# A nanobody against a bacterial gamma-butyrobetaine hydroxylase-like domain

We start with a nanobody lying along a strand of its target, a bacterial gamma-butyrobetaine hydroxylase-like N-terminal domain-containing protein. The structures and binding effects, however believable, are computed and have not been measured.

The target: MKSIMLFESELAIDWGANKTTTISYVRLRELCPCAMCSGETDALGNTYGGKKETPKKNLIITQYKGVGHYGLQFFFSDGHKDGIYTFELLKTL

The starting nanobody: QVQLVESGGGLVQPGRSLRLSCAASGYDGNILYMAWYRQAPGKQRELVASIWNISNTDYADSVKGRFTISRDNGKNTVYLQMNSLKPEDTAVYYCNVGGNDYWGQGTQVTVSS

Modelled complex:
Amino acid sequence: MKSIMLFESELAIDWGANKTTTISYVRLRELCPCAMCSGETDALGNTYGGKKETPKKNLIITQYKGVGHYGLQFFFSDGHKDGIYTFELLKTL
Amino acid sequence: QVQLVESGGGLVQPGRSLRLSCAASGYDGNILYMAWYRQAPGKQRELVASIWNISNTDYADSVKGRFTISRDNGKNTVYLQMNSLKPEDTAVYYCNVGGNDYWGQGTQVTVSS
């Protein structure tokens, strides 16, 4: 990840080599990969738990930090912070 | 351990000014949201002012035009310039970062004739 830029309702990530991610905070929040949002998948492919919530349109990110050398953790204004977005995931968005 | 240290409070006469400061330490990430709250005796803590990213600010109606929130770029220090102080502004002032997760000891502001 070369850089991250935060706009009023969306972020942009420059990966270099003409690869960028641009995504709204609402959409990013909808796609949170944490167990509370997406559930947990067992070895047989069955998913348990998980709760999809519709984020508010005025959602912002209040903090972000790196996790190891492979991802980002975003802290949202609705109090959600449990999701770790891998760089590989972020590149697909 | 995350720490928030508020300073700059005091006893002042109505119409005077104070400048509050808050230093945040112990963070290993990028703080985008910083805010000032206040709590008067017998009242709930209320949002006074917030700053998001570099300069996206918002204010409680009761302080608009009198108070100004600001921060140093790239630093975890937030300020509150309080002009034209009124007795109704008397409270303990707290800063907060990343929403409601972290609170300091606060700094007392007393506006009295």
């Amino acid at each position: 990840m070369k850089s991250i830029m935060l706009f009023e309702s969306e972020l942009a990530i420059d990966w270099g080599a003409n690869k960028t991610t641009t995504i709204s905070y609402v959409r990013l929040r909808e796609l949170c990969p944490c167990a509370m949002c997406s559930g947990e998948t067992d070895a047989l492919g069955n998913t348990y738990g998980g709760k999809k919530e519709t984020p508010k349109k005025n959602l912002i990110i209040t903090q972000y930090k790196g996790v190891g050398h492979y991802g980002l953790q975003f802290f949202f204004s609705d109090g959600h912070k449990d999701g770790i977005y891998t760089f590989e995931l972020l590149k697909t968005l | 351990q995350v720490q928030l240290v508020e300073s700059g409070g005091g006893l002042v006469q109505p119409g005077r000014s104070l400048r509050l400061s808050c230093a945040a330490s112990g963070y290993d990430g990028n703080i985008l949201y910083m805010a000032w709250y206040r709590q008067a005796p017998g009242k709930q803590r209320e949002l006074v002012a917030s700053i998001w990213n570099i300069s996206n600010t918002d204010y409680a109606d009761s302080v608009k035009g009198r108070f100004t929130i600001s921060r140093d770029n790239g630093k975890n220090t937030v300020y509150l310039q309080m002009n034209s102080l009124k007795p109704e502004d008397t409270a303990v002032y707290y800063c907060n970062v990343g929403g409601n997760d972290y609170w300091g000891q606060g700094t007392q502001v007393t506006v009295s004739s």

Numbering is sequential along each chain, not an antibody scheme. In CDR1, the binder's N30 pairs its backbone with target Y64, L32 and Y33 do so with target T62, and D28 forms a salt bridge with target K65. In CDR2, W52 rests against target F7, E8, Y25 and I60, while N53 hydrogen-bonds to the backbone of target L6.

Every mutation is in the binder. Each candidate is built on, and compared with, the best design so far, which we call the reference.

## 1. Y33R

Besides pairing backbones with target T62, Y33 leans its ring against that residue. Of the reference and the Y33R candidate, the better predicted binder is the reference. The candidate has no reliable placement, perhaps because a flexible, charged chain replaces a flat ring poorly.

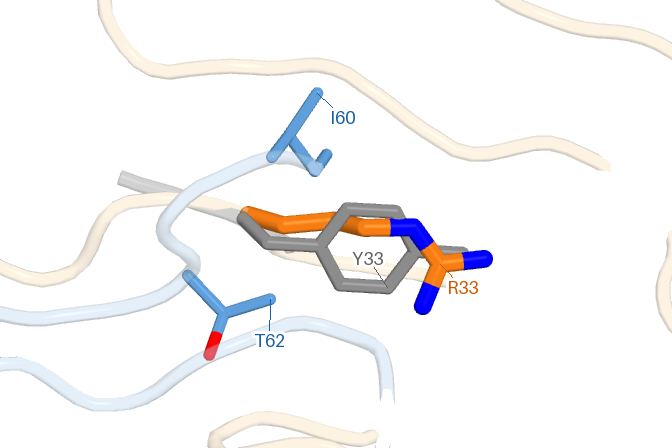
Y33R, overlaid on the reference pose near target I60 and T62, with the old side chain gray, the new one orange and target residues blue. Only one of the repeated predictions is pictured each time, with dashes for its possible hydrogen bonds; only those that persist from model to model count as bonds in the text.

## 2. Y27V+G29S+Y33N

Y27 grazes target Q63, G29 brushes target Q63 through K65, and Y33 lies against target T62. The model suggests that this combination lowers affinity. Its pose is uncertain. Losing two aromatic rings could be responsible, but we cannot separate the mutations.

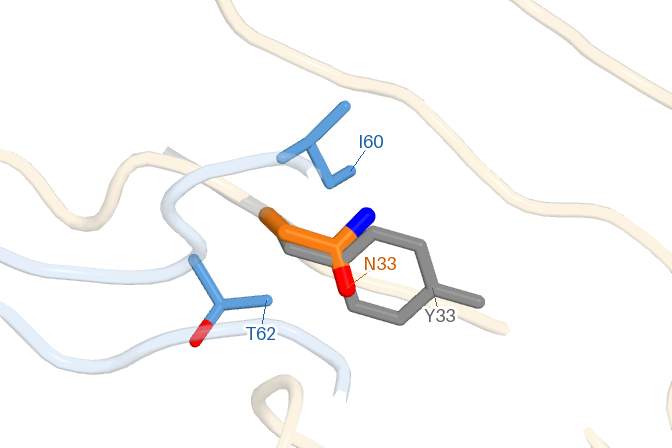
Y33N near target I60 and T62, overlaid on the reference pose.

## 3. N30G+G98Y

N30 hydrogen-bonds to target Y64 and rests against it, while G98, in CDR3, just reaches target T62. The pair is predicted to make a looser binder, and no dependable pose emerges. Glycine may slacken CDR1, or tyrosine may crowd the interface.

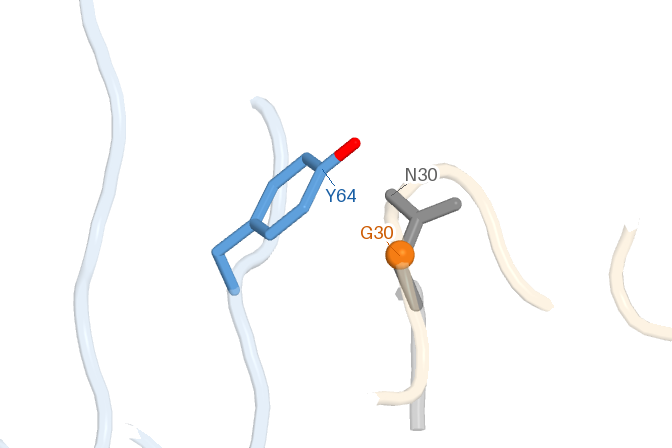
N30G beside target Y64.

## 4. Y33H

Here histidine replaces the tyrosine against target T62. Between this candidate and the reference, the prediction favors the reference. The model cannot place the candidate with confidence, which suggests that a smaller, more polar ring is not enough.

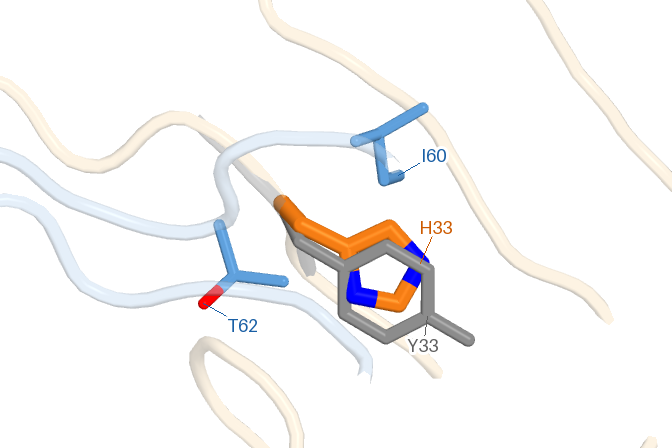
Y33H near target I60 and T62, overlaid on the reference pose.

## 5. G29L+L32I+G98F

L32 nestles among target L6, I61, T62 and Y64, while both glycines touch the target strand only lightly. Together, these mutations leave modelled affinity lower than before. The pose is unresolved, possibly because two bulky side chains arrive where there were none.

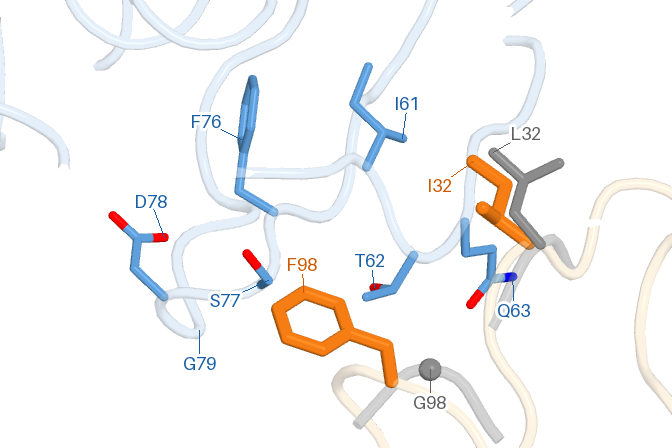
L32I and G98F, overlaid on the reference pose, with target I61 through Q63 and F76 through G79.

## 6. Y33F

This mutation removes only the hydroxyl from the ring against target T62. It is predicted to make a much tighter binder, and the candidate becomes the reference.

F33 keeps the same backbone pairing and side-chain contact, so the contacts alone do not explain the gain. One possibility is that the hydroxyl was shedding water without finding a partner, a cost phenylalanine avoids.

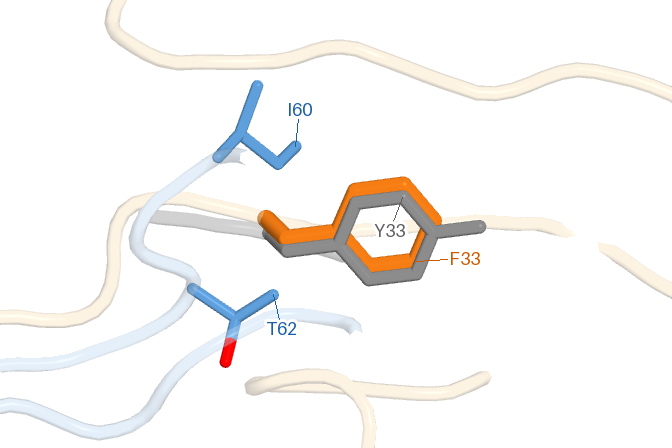
Y33F beside target I60 and T62.

## 7. N30I+N56L+G98R

N30 pairs with target Y64, N56 skims target E8, and the backbone of G98 now hydrogen-bonds to target T62. Of the two designs, the reference is by far the better predicted binder.

I30 preserves the Y64 contacts, and L56 has no lasting partner. R98 lies against target T62 and Q63 and hydrogen-bonds to Q63, which L32 now touches too. The glycine's backbone bond is gone, however, and may be worth more than these additions.

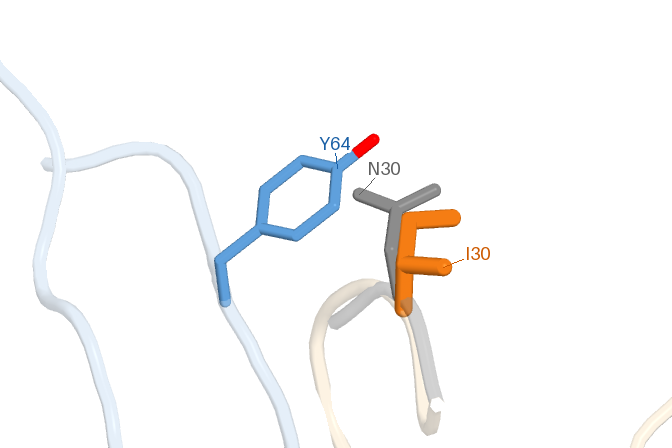
N30I beside target Y64.

## 8. G29I+F33L

G29 brushes target Q63 through K65, and F33 covers target T62. The model suggests that this pair leaves affinity far lower, with no trustworthy pose. Leucine may be hydrophobic in the wrong shape, or isoleucine too large for position 29.

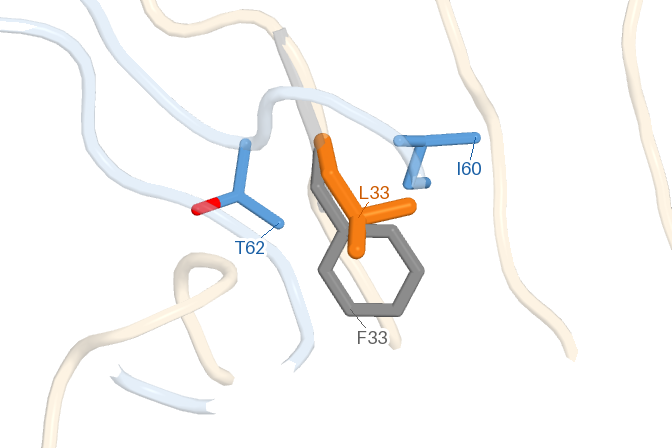
F33L near target I60 and T62, overlaid on the reference pose.

## 9. N30V+L32T+N100D

N30 sits against target Y64, L32 among target L6, I61, T62 and Y64, and N100 has no stable contact. The combination is expected to tighten binding, so we carry all three mutations forward.

V30 keeps the Y64 contacts, and D100 lightly touches target Q63 and F75. T32 retains its T62 pairing and still meets target L6 and Y64, but adds hydrogen bonds to the backbone of target I61, T62 and Q63. Threonine offers both a methyl for packing and a hydroxyl for exposed backbone. That is an attractive explanation, although this candidate does not isolate it.

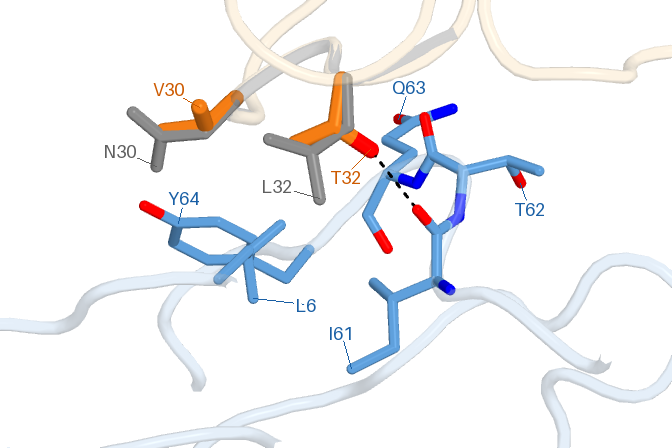
L32T and N30V with target L6 and I61 through Y64.

## 10. Y27F+V30I+F33Y

Y27 grazes target Q63, V30 pairs with target Y64, and F33 with target T62. Set against this candidate, the reference is much the better predicted binder.

F27 and I30 keep their predecessors' contacts, and Y33 even adds one with target I60. The restored hydroxyl is our main suspect, since removing it alone helped so much.

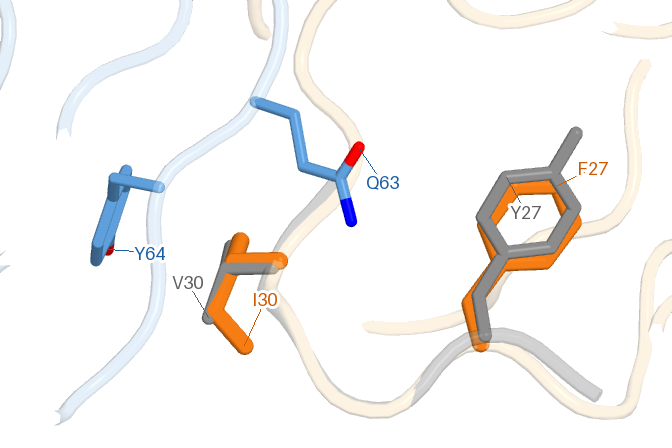
V30I and Y27F near target Q63 and Y64.

## 11. D28W

D28 forms the salt bridge with target K65. The model suggests that tryptophan here leaves affinity far lower than before.

W28 rests against the lysine but cannot complement its charge, and T32 loses its bond to the backbone of target Q63. We infer that the charge pair helps hold CDR1 in place.

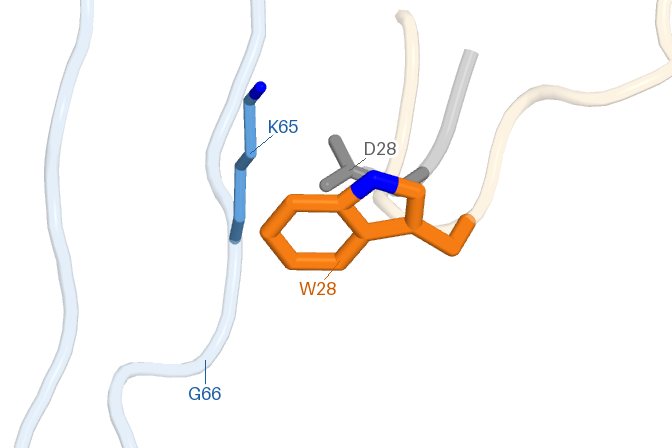
D28W beside target K65 and G66.

## 12. V30I+T32M+F33N

V30 pairs with target Y64, T32 bonds to the backbone of target I61 through Q63, and F33 covers target T62. These mutations are predicted to make a much looser binder, whose placement is uncertain. Giving up both the threonine hydroxyl and the ring probably undermines the middle of the interface.

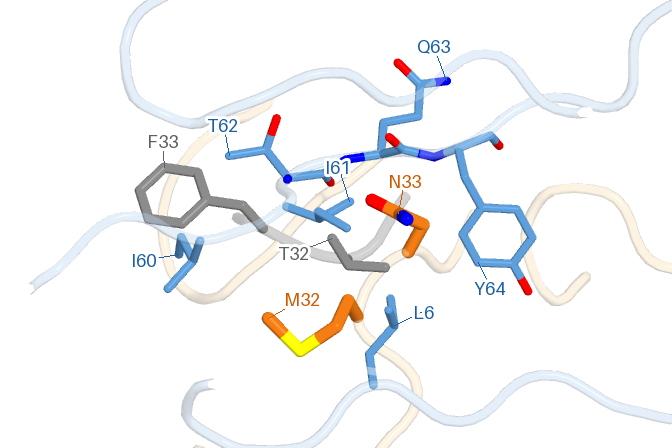
T32M and F33N with target L6 and I60 through Y64.

## 13. G29L+T32K

G29 brushes target Y64 and K65, while T32 tucks against target L6 and Y64 and bonds to the strand. The better predicted binder, by a wide margin, is the reference. No convincing pose is found. Lysine may be too long and charged for the threonine's niche, and leucine may add crowding.

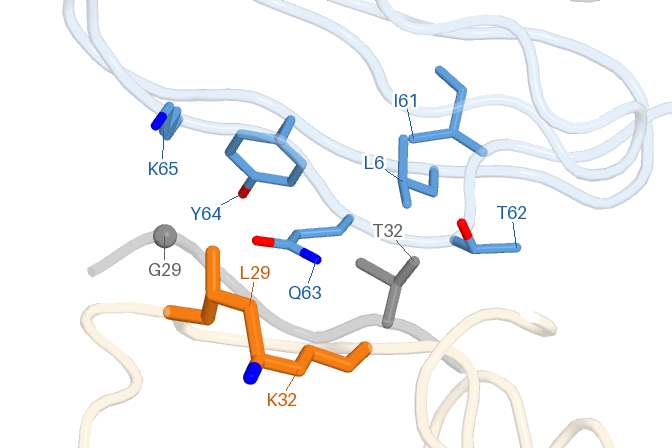
T32K and G29L, overlaid on the reference pose, with target L6 and I61 through K65.

## 14. Y27V

Y27 makes only glancing contact with target Q63. Valine in its place leaves modelled affinity far lower.

V27 still grazes Q63, but the binder shifts, and G98 loses its backbone bond to target T62. The tyrosine may therefore support the binder's own loop shape. A residue can matter while hardly meeting the target.

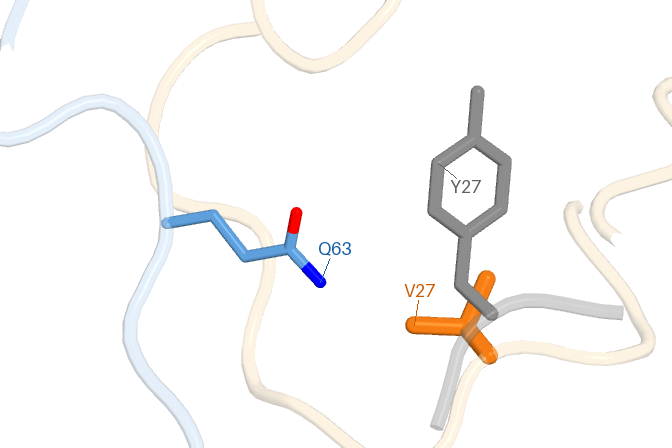
Y27V near target Q63.

## 15. G29S+V30I

G29 skims target Y64 and K65, and V30 pairs with and leans on target Y64. The two mutations are predicted to make a tighter binder, which becomes the reference.

S29 hydrogen-bonds to target Q63 and touches target K65, I30 keeps the Y64 contacts, and G98 gains a backbone bond to Q63. Serine seems small enough to fit while adding a polar partner. Both mutations appeared in earlier losing combinations, so those losses were a poor guide to their individual worth.

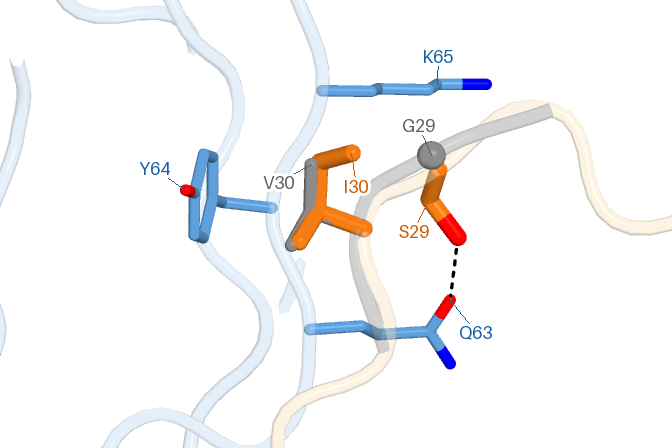
V30I and G29S with target Q63, Y64 and K65.

## 16. W52I

W52 spreads across target L6, F7, E8, Y25 and I60 and hydrogen-bonds to the backbone of target I61. Of the reference and this candidate, the reference is expected to bind better.

I52 reaches only I60. Isoleucine has neither the broad face of the indole nor its hydrogen-bond donor, which probably explains the loss.

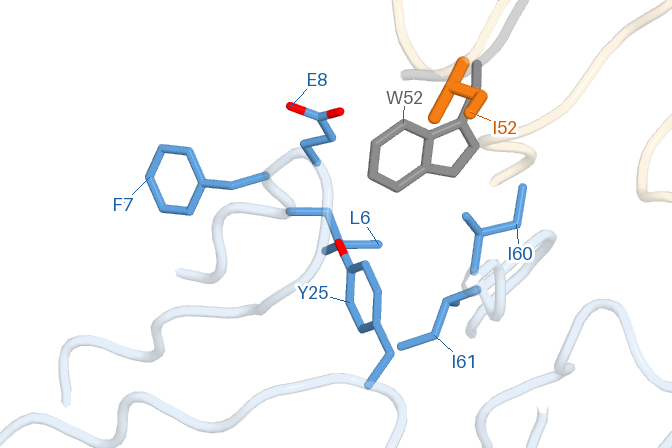
W52I with target L6, F7, E8, Y25, I60 and I61.

## 17. Y27V+T32V+G99S

Y27 grazes target Q63, T32 bonds to the backbone of target I61 and T62, and G99 just meets target T62. The model suggests a large drop in affinity and offers no firm pose. V32 keeps threonine's shape without its hydroxyl, but Y27V was very costly alone, so we cannot assign blame to position 32.

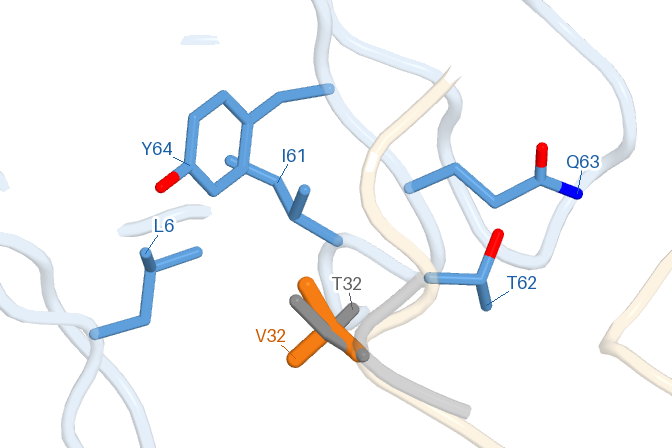
T32V, overlaid on the reference pose, with target L6 and I61 through Y64.

## 18. G98T+D100G

The backbone of G98 hydrogen-bonds to target T62 and Q63, and D100 now bonds to Q63 as well. The pair is predicted to make a far looser binder.

T98 merely rests against Q63, and G100 has no persistent contact. Both positions lose their hydrogen bonds, perhaps partly because a side chain at 98 keeps the backbone from approaching.

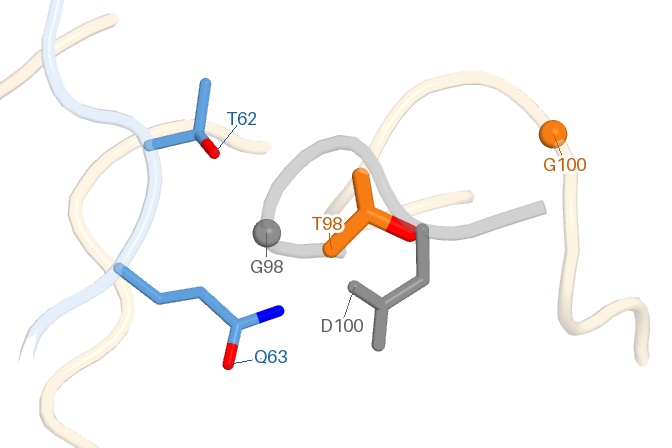
G98T and D100G near target T62 and Q63.

## 19. I30V+F33G

I30 and F33 pair with, and lie against, target Y64 and T62, respectively. Of the two designs, the reference is the far better predicted binder.

Both backbone pairings survive, but G33 has no side chain to cover T62. T32 picks up contact with T62 and V97 with target Q63, while I31 and G98 lose their contacts with Q63. Since valine served at position 30 earlier, the missing ring is the likelier cause.

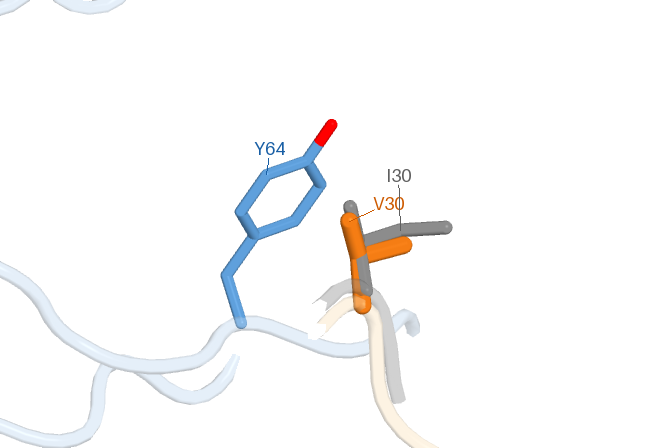
I30V beside target Y64.

## What this target wants

The best design is candidate 15, carrying G29S+N30I+L32T+Y33F+N100D. Its interface is modelled with confidence, and it is predicted to bind far better than the starting nanobody.

Its sequence: QVQLVESGGGLVQPGRSLRLSCAASGYDSIITFMAWYRQAPGKQRELVASIWNISNTDYADSVKGRFTISRDNGKNTVYLQMNSLKPEDTAVYYCNVGGDDYWGQGTQVTVSS

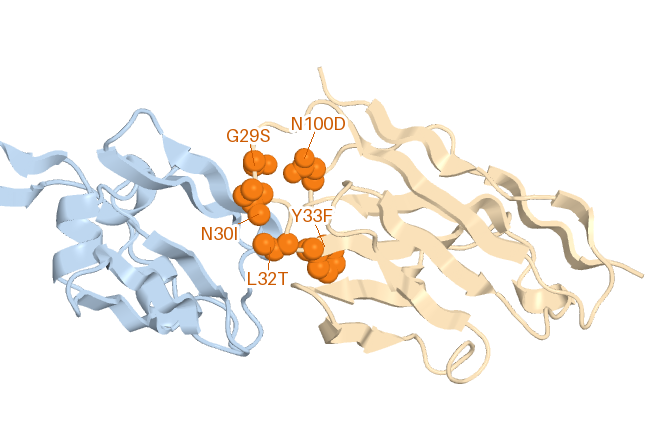
The whole final complex, with the target pale blue, the binder pale orange and side chains that differ from the start as orange spheres.

The predictions favor a binder whose CDR1 pairs backbones with target T62 and Y64. The clearest side-chain preferences, each tested alone, are phenylalanine at 33 against target T62, aspartate at 28 opposite target K65, tryptophan at 52 across the patch around target F7 and Y25, and tyrosine at 27, apparently as structural support.

With less certainty, because they changed in groups, the predictions favor threonine at 32 for the target's exposed backbone and isoleucine or valine at 30 against target Y64. Around target Q63, they favor small hydrogen-bonding partners: serine at 29, the glycine backbone at 98 and aspartate at 100.

They argue against polar, charged or nonaromatic replacements at 33, long side chains at 32, bulk at 29 or 98, and trading the salt bridge for hydrophobic contact.